Interviewer: The target is a transferase from Bacteroides, possibly a single domain of it: MGIPIIGDNCDIHPSAVIHLCHDAYVGNNTTVGNALFEGVTEVGPYSKLDNHVHFAHNCKCGENCFITACSLLMGSTTLDNNVWLAPNAVTLNGVHVHDDGFVGAISFANKEVFEGEVVAGIPARVLRKIT

The starting minibinder is: SFYEYYTENFKNLLKEVDEIAKENGISKSTLREAKNLIREIIKLLKERKITIEELAKKFKKIVRKLQ

A model of the two together, with the target as the first chain:
């Protein structure tokens, strides 16, 4: 298990409630927000935040997530495992993206994304489900 | 085309933004600002006067008002 790799010019609040798990990657110019009140902000094992990502307060992602360039996760977003956010994807506060979910480029996920769903658009709509 | 696709998307957002704002406790003044930005984007898309990079930036400005 390897230590997390953190890119340059990141804004990561120095707090005991931010968890960067083993083998996590944080790209350049990325923000990882402090958790508010009770809870944590967590980047799970083997998950990658690309450059210019905003991973807001109390956001969590599981294992093997790929949050690509310029994605904006609003507060308390939960991503399970193997989630993929395409460039400039946005999740609204408190959205849950289940295992194997995919949010398309320049798309606004304002509602739950169920396991294996591919969503895109503004607001995002389900295009298909990979089962 | 990308212009037609996103014009439809932002028209849909304009139709839904009142409910999104209500669900998230967004003030009336902030909602008005968001609607104005949505209308501006729709105009720029119809006139084909916006790049995809500019669109992404304006899109995120709008959705940040809805949190």
């Amino acid at each position: 298990m390897g230590i997390p790799i953190i890119g340059d010019n990141c804004d990561i609040h120095p707090s005991a409630v931010i968890h960067l798990c083993h083998d996590a990657y944080v790209g350049n110019n990325t923000t990882v927000g402090n958790a508010l009140f009770e809870g944590v902000t967590e980047v799970g094992p083997y998950s990658k935040l690309d450059n210019h990502v905003h991973f807001a307060h109390n956001c969590k992602c599981g294992e093997n997530c790929f949050i690509t360039a310029c994605s904006l996760l609003m507060g308390s977003t939960t991503l399970d495992n193997n989630v993929w956010l395409a460039p400039n994807a946005v999740t609204l506060n408190g959205v849950h993206v289940h295992d194997d979910g995919f949010v398309g480029a320049i798309s606004f996920a304002n509602k739950e994304v169920f396991e294996g769903e591919v969503v895109a658009g503004i607001p995002a709509r389900v295009l298909r489900k990979i089962t | 085309s990308f212009y037609e696709y996103y014009t439809e998307n932002f028209k849909n957002l304009l139709k839904e933004v009142d409910e999104i704002a209500k669900e998230n406790g967004i003030s009336k003044s902030t909602l008005r600002e968001a609607k104005n930005l949505i209308r501006e984007i729709i105009k720029l898309l119809k006139e084909r006067k916006i790049t995809i990079e500019e669109l992404a930036k304006k899109f995120k400005k709008i959705v940040r008002k809805l949190q």

Designer: All structures and binding effects here come from computation rather than measurement.

Interviewer: The first variant makes two binder changes, Tyr6Asn in helix 1 and Leu66Val in helix 3. Tyr6 rests on the target's Ile106 and Ile122, and Leu66 on its Phe108. What happens?

Designer: The predicted effect is strongly negative, and no reliable binding pose emerges. Both replacements are smaller, so they probably leave hydrophobic target surface uncovered, though their shares can't be separated.

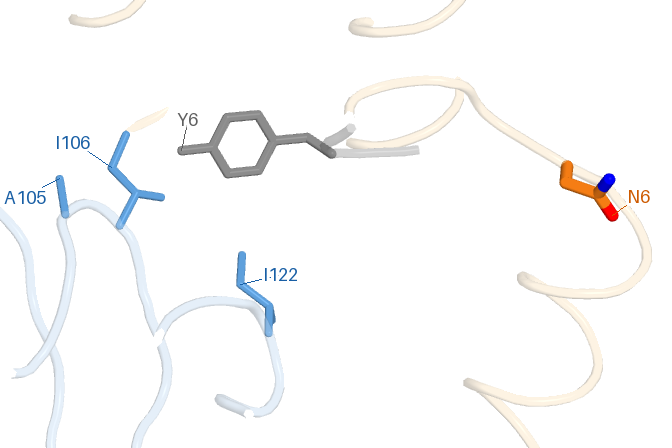
Tyr6Asn overlaid on the earlier pose near Ile106 and Ile122, with the old side chain gray, the new one orange and target residues blue. Dashes in these pictures mark polar contacts in a single prediction; only those that persist from model to model count as bonds in the text.

Interviewer: What about Phe59Gln? This helix 3 ring lies against the target's Val90, Ile106, Ser107, Phe108 and Ile122.

Designer: It has a large negative predicted effect. Gln59 keeps only Ile122. A polar amide seems a poor filling for this mostly hydrophobic patch.

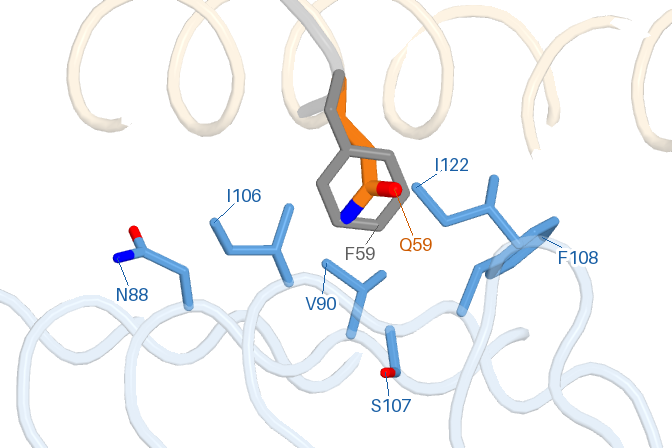
Phe59Gln with target Val90, Ile106, Phe108 and Ile122.

Interviewer: Next come Phe10Ile and Val63Glu. Phe10, in helix 1, touches target Ile122; Val63, in helix 3, touches Met74, Val90 and Phe108.

Designer: The prediction is sharply negative, with the binder's placement uncertain. Burying a charge among hydrophobic residues is a plausible cause, but losing the ring may matter too.

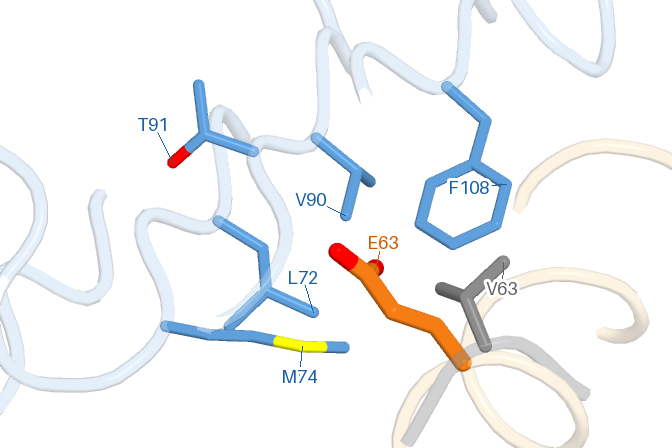
Val63Glu overlaid on the earlier pose, with target Met74, Val90 and Phe108.

Interviewer: And Tyr6Phe, Asn9Ser and Ala56Gly? Tyr6 covers the target's Ile106 and Ile122. Asn9 meets Gly121 and Ile122, hydrogen-bonding to the latter's backbone, while Ala56 sits against Asn88 and Ile106.

Designer: Together their predicted effect is strongly negative. No dependable complex appears. Serine may be too short for that hydrogen bond, and glycine may loosen helix 3.

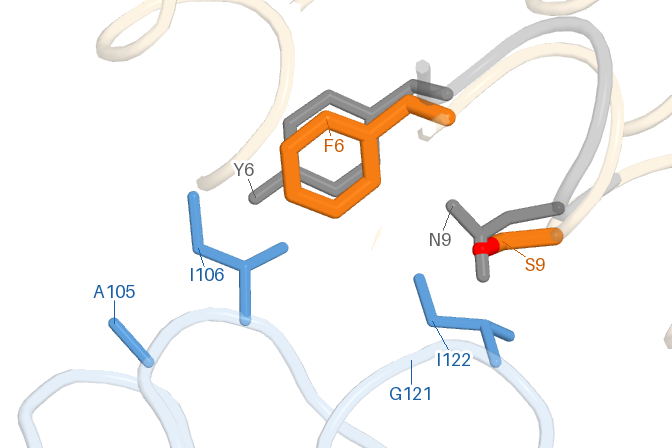
Tyr6Phe and Asn9Ser near target Ile106, Gly121 and Ile122.

Interviewer: How do Phe10Ser and Glu16Arg fare? Phe10 contacts target Ile122, and Glu16, further along helix 1, touches Pro123 and forms a salt bridge with Arg125.

Designer: The predicted effect is heavily negative, leaving the pose unresolved. Arginine would face a like charge, and serine gives up hydrophobic bulk; either could be responsible.

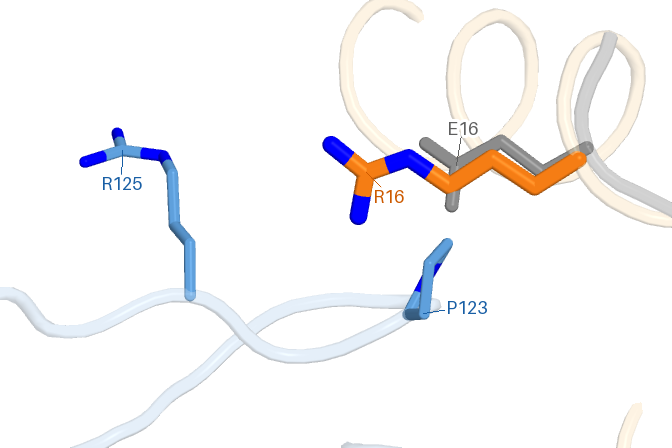
Glu16Arg beside target Pro123 and Arg125.

Interviewer: Take Tyr5Gly, Ile52Tyr and Phe59Tyr. Tyr5 grazes the target's Ala120 and Gly121, Ile52 leans on Ile106, and Phe59 fills the patch around Val90 and Phe108.

Designer: A large negative effect is predicted, without a trustworthy pose. The new tyrosines may crowd the helix 3 face, while glycine could weaken helix 1.

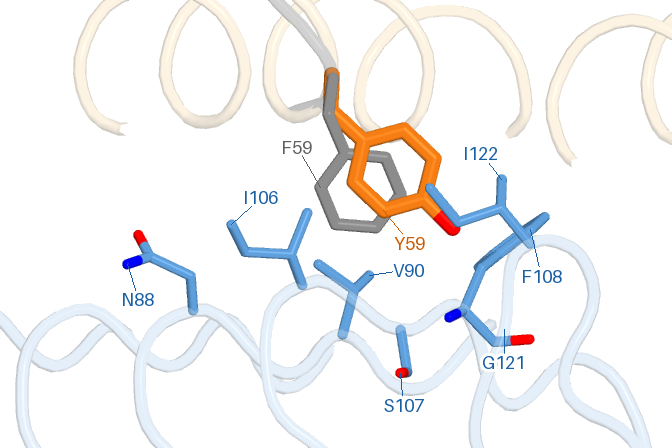
Phe59Tyr overlaid on the earlier pose, with target Val90, Ile106, Phe108 and Ile122.

Interviewer: What of Lys15Arg in helix 1 and Thr51Ser in the loop before helix 3? Neither original residue consistently touches the target.

Designer: The predicted effect is positive, and this variant becomes the running best. The new residues also stay clear of the target, so contacts don't explain the gain. Both changes carry forward.

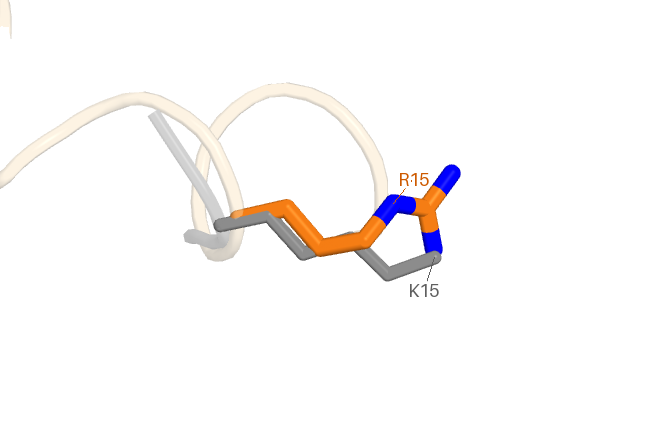
Lys15Arg, with no target residue close enough to draw.

Interviewer: Then Leu37Ile, in helix 2, where the leucine has no regular target partner?

Designer: It comes out strongly negative in the prediction. Ile37 has no partner either. Perhaps branching near the backbone disturbs the binder's own helix packing, but the interface offers no explanation.

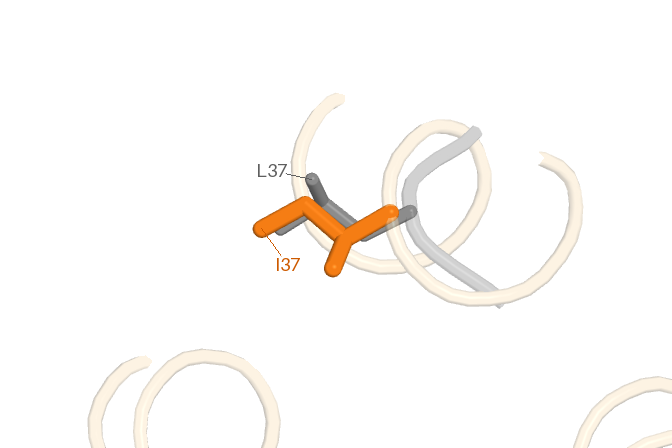
Leu37Ile, with no target residue near enough to show.

Interviewer: Consider Tyr5His with Tyr6Arg. Tyr5 skims target Ala120 and Gly121, and Tyr6 lies over Ile106 and Ile122.

Designer: Their predicted effect is very negative, and the binder finds no convincing position. A charged arginine probably suits those isoleucines poorly, although histidine could contribute.

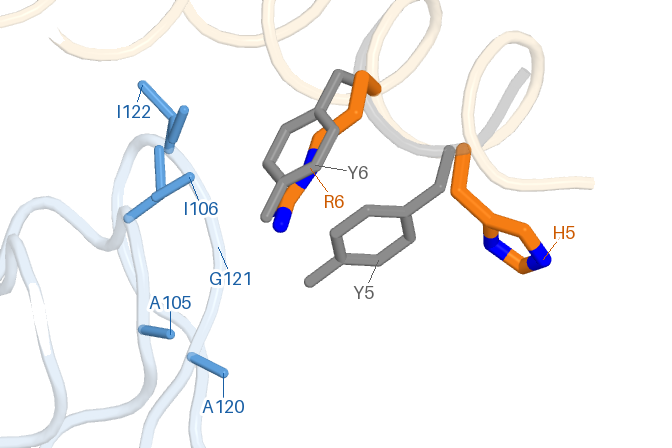
Tyr5His and Tyr6Arg overlaid on the earlier pose, with target Ile106, Ala120, Gly121 and Ile122.

Interviewer: What does Glu16Tyr do alone? The glutamate touches the target's Pro123 and pairs with Arg125.

Designer: It has a strongly negative predicted effect, with no reliable pose. Tyrosine cannot form the salt bridge, which suggests the charge matters, though the ring's bulk may also interfere.

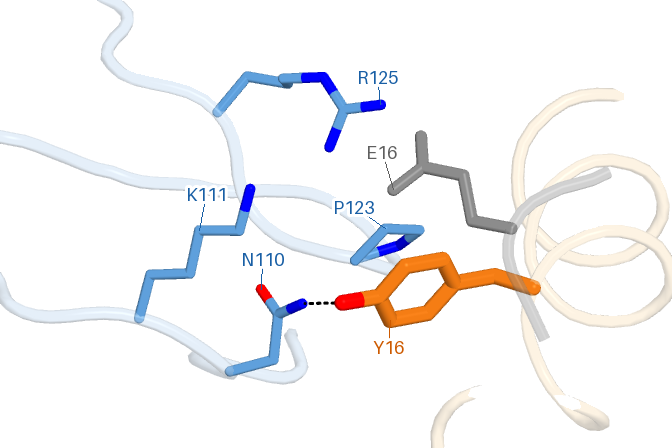
Glu16Tyr near target Pro123 and Arg125.

Interviewer: Now Phe59Leu and Val63Ala. Both original residues contact target Val90 and Phe108; Phe59 also reaches Ile106, Ser107 and Ile122, and Val63 reaches Met74.

Designer: The predicted effect is about neutral, so the running best stands. Leu59 keeps the ring's partners except Ser107, and Ala63 retains only Phe108. Binder Arg64 gains target Met74, while binder Lys60 leaves Val90. Smaller nonpolar residues appear tolerable here.

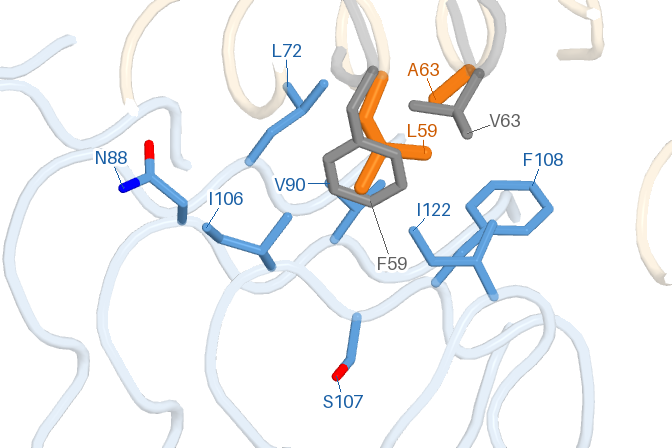
Phe59Leu and Val63Ala with target Val90, Ile106, Phe108 and Ile122.

Interviewer: And Val63Ala by itself, replacing the valine that meets the target's Met74, Val90 and Phe108?

Designer: Here the predicted effect is positive, and Ala63 joins the running best. It touches only Phe108, so added contact isn't the reason. Alanine favors helices and may let this one settle more comfortably. The comparison also suggests that Leu59 offsets this gain in the previous variant.

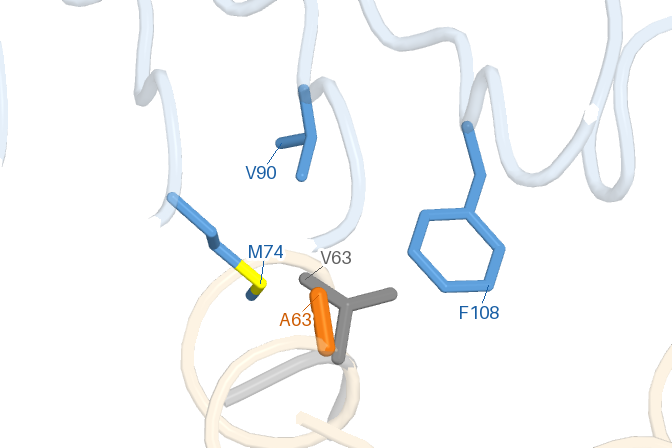
Val63Ala with target Met74, Val90 and Phe108.

Interviewer: Suppose Phe59Leu comes with Gln67Ile. Phe59 occupies the hydrophobic patch, and Gln67, at the binder's tail, touches target Met74.

Designer: That gives a negative predicted effect. Ile67 keeps Met74 and adds Leu92 and Asn93, but Leu59 misses Ser107 and Phe108. Again binder Arg64 gains Met74 and Lys60 loses Val90. Extra contact at the edge may not repay looser central packing.

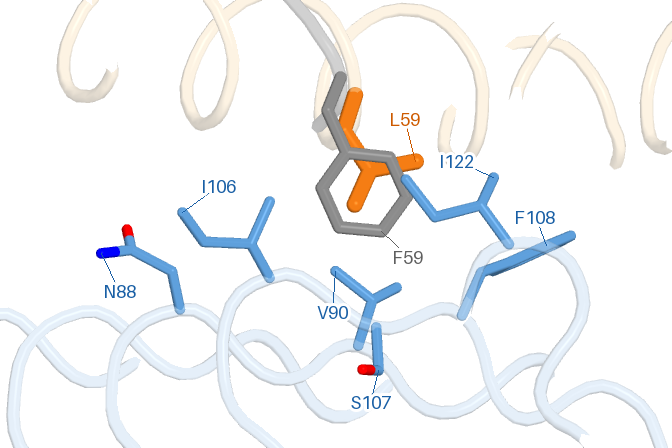
Phe59Leu among target Val90, Ile106, Phe108 and Ile122.

Interviewer: How about Ile52Leu, early in helix 3, where isoleucine rests against target Ile106?

Designer: The predicted effect is essentially neutral, and the change isn't kept. Leu52 only brushes Ile106, suggesting some latitude in this contact.

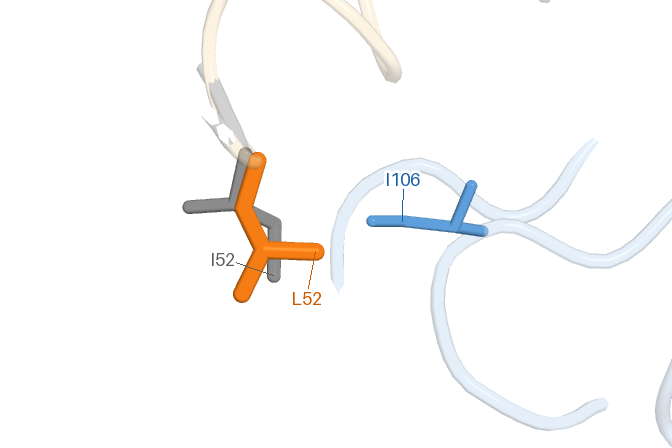
Ile52Leu beside target Ile106.

Interviewer: Next are Phe59Met, Leu66Gln and Gln67Met. Phe59 sits in the target's hydrophobic patch, Leu66 against Phe108, and Gln67 against Met74.

Designer: The combined predicted effect is strongly negative. Met59 and Met67 keep their predecessors' partners, but Gln66 leaves Phe108 for Leu92 and a backbone hydrogen bond with Asn93. Binder Asn9, Glu16 and Ile52 lose their packing against Gly121, Pro123 and Ile106, respectively. Trading leucine for a polar residue may shift the whole binder, though that change isn't isolated.

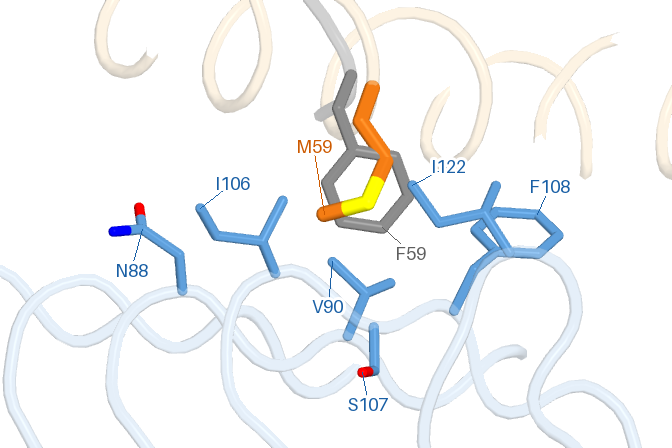
Phe59Met with target Val90, Ile106, Ser107, Phe108 and Ile122.

Interviewer: What about Tyr5Ser, Asn9Glu and Phe59Leu? Tyr5 lightly contacts target Ala120 and Gly121, Asn9 bonds to Ile122's backbone, and Phe59 spans the hydrophobic patch.

Designer: The prediction is negative. Ser5 loses touch with the target. Glu9 keeps the backbone bond and pairs with Arg125, but binder Glu16 loses that salt bridge. Leu59 holds only Ile106 and Ile122. Binder Ile52 and Lys60 lose packing, while Arg64 and Gln67 gain some. The salt bridge seems merely relocated while the center loosens.

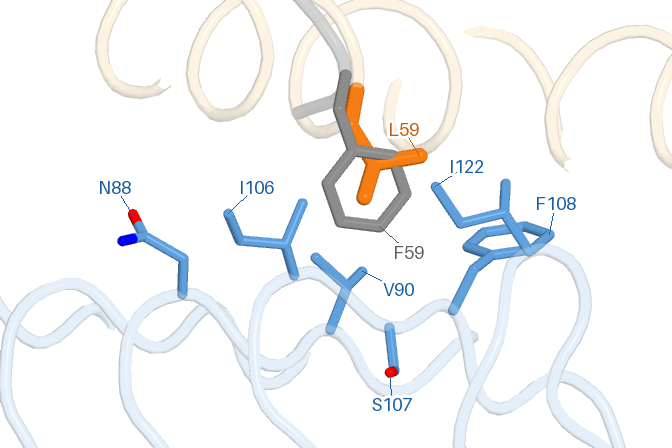
Phe59Leu near target Val90, Ile106, Phe108 and Ile122.

Interviewer: And Tyr5Phe with Phe59Ala? Tyr5 borders target Ala120 and Gly121, while Phe59 reaches from Val90 to Ile122.

Designer: The predicted effect is severely negative, and no credible pose remains. Alanine probably leaves a central cavity, a likelier cause than losing a peripheral hydroxyl.

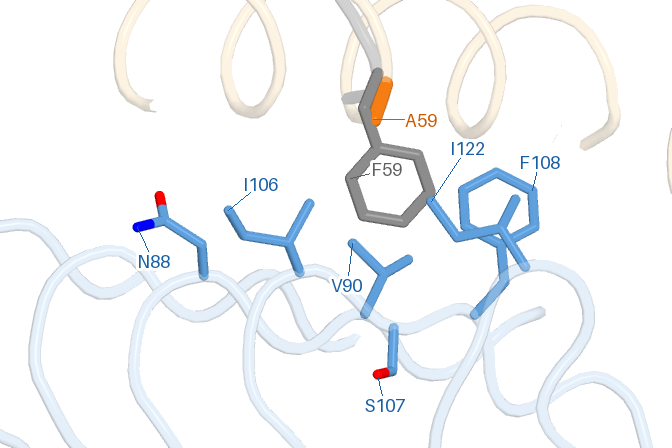
Phe59Ala with target Val90, Ile106, Phe108 and Ile122.

Interviewer: Then Leu13Tyr, Ala63Arg and Gln67Arg? Leu13, in helix 1, nestles against target Phe108, Ile122 and Pro123. Ala63 touches Phe108, and Gln67 touches Met74.

Designer: They have a large negative predicted effect, with the docking left uncertain. All are bulkier and two bring charge to hydrophobic surface, so crowding and charge burial are both plausible.

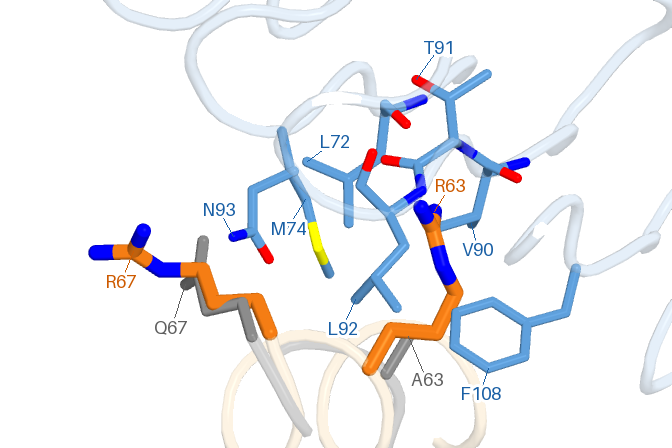
Ala63Arg and Gln67Arg overlaid on the earlier pose, with target Met74, Val90, Leu92 and Phe108.

Interviewer: What about Asn24Gln, Ile52Leu and Phe59Leu? Asn24, in helix 1, just reaches the target's Leu92 and Asn93. Ile52 contacts Ile106, and Phe59 covers the hydrophobic patch.

Designer: The predicted effect is positive, and all three changes enter the running best. Gln24 lies against Leu92 and hydrogen-bonds to Asn93. Leu52 holds Ile106, and Leu59 keeps all the ring's partners. Binder Arg64 gains Met74 as Lys60 leaves Val90. Glutamine's extra reach is a plausible source of the gain, since neither leucine shows a benefit earlier, but no variant isolates it.

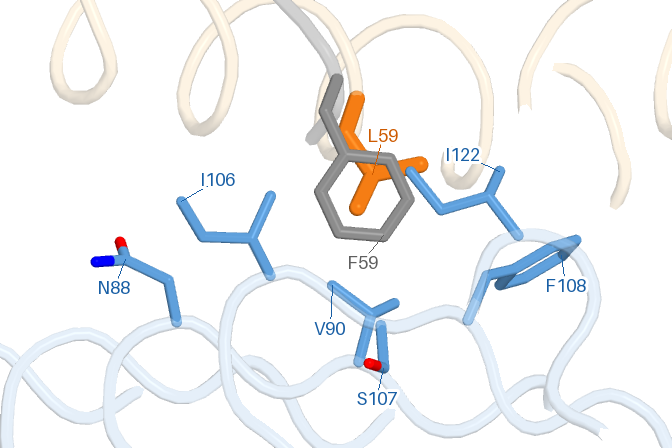
Phe59Leu surrounded by target Val90, Ile106, Ser107, Phe108 and Ile122.

Interviewer: Which design is best overall?

Designer: That one, carrying Lys15Arg, Asn24Gln, Thr51Ser, Ile52Leu, Phe59Leu and Val63Ala. It is predicted to bind far better than the start, with a confidently modelled interface.

Its sequence is: SFYEYYTENFKNLLREVDEIAKEQGISKSTLREAKNLIREIIKLLKERKISLEELAKKLKKIARKLQ

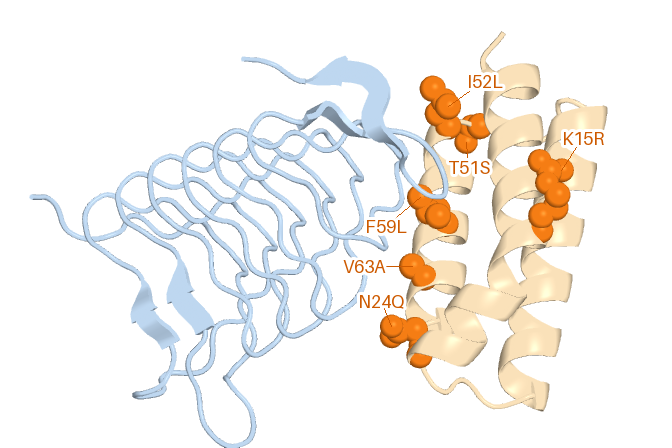
The final complex, with the target pale blue, the binder pale orange and side chains that differ from the start as orange spheres.

Interviewer: So what does this target want from a binder?

Designer: The predictions favor nonpolar cover for the target's Val90, Ile106, Phe108 and Ile122. Binder position 59 is central and needs a sizeable hydrophobic residue: phenylalanine, or leucine in suitable company. Around it, the best design uses aromatics at 6 and 10, leucines at 13, 52 and 66, and alanines at 56 and 63, with alanine preferred over valine at 63.

Polar binder residues secure the rim. Asn9 bonds to the target's Ile122 backbone, Glu16 pairs with Arg125, Gln24 reaches Asn93, and Lys60 bonds to Asn88 and the Cys70 backbone.

The predictions argue against a polar or tiny residue at 59 and against giving up the glutamate at 16. Less certainly, since those changes come in groups, they disfavor charges at 6 or 63, glycine in the helices and replacing Leu66. They also favor keeping Leu37, a sign that residues away from the target can matter as much as those touching it.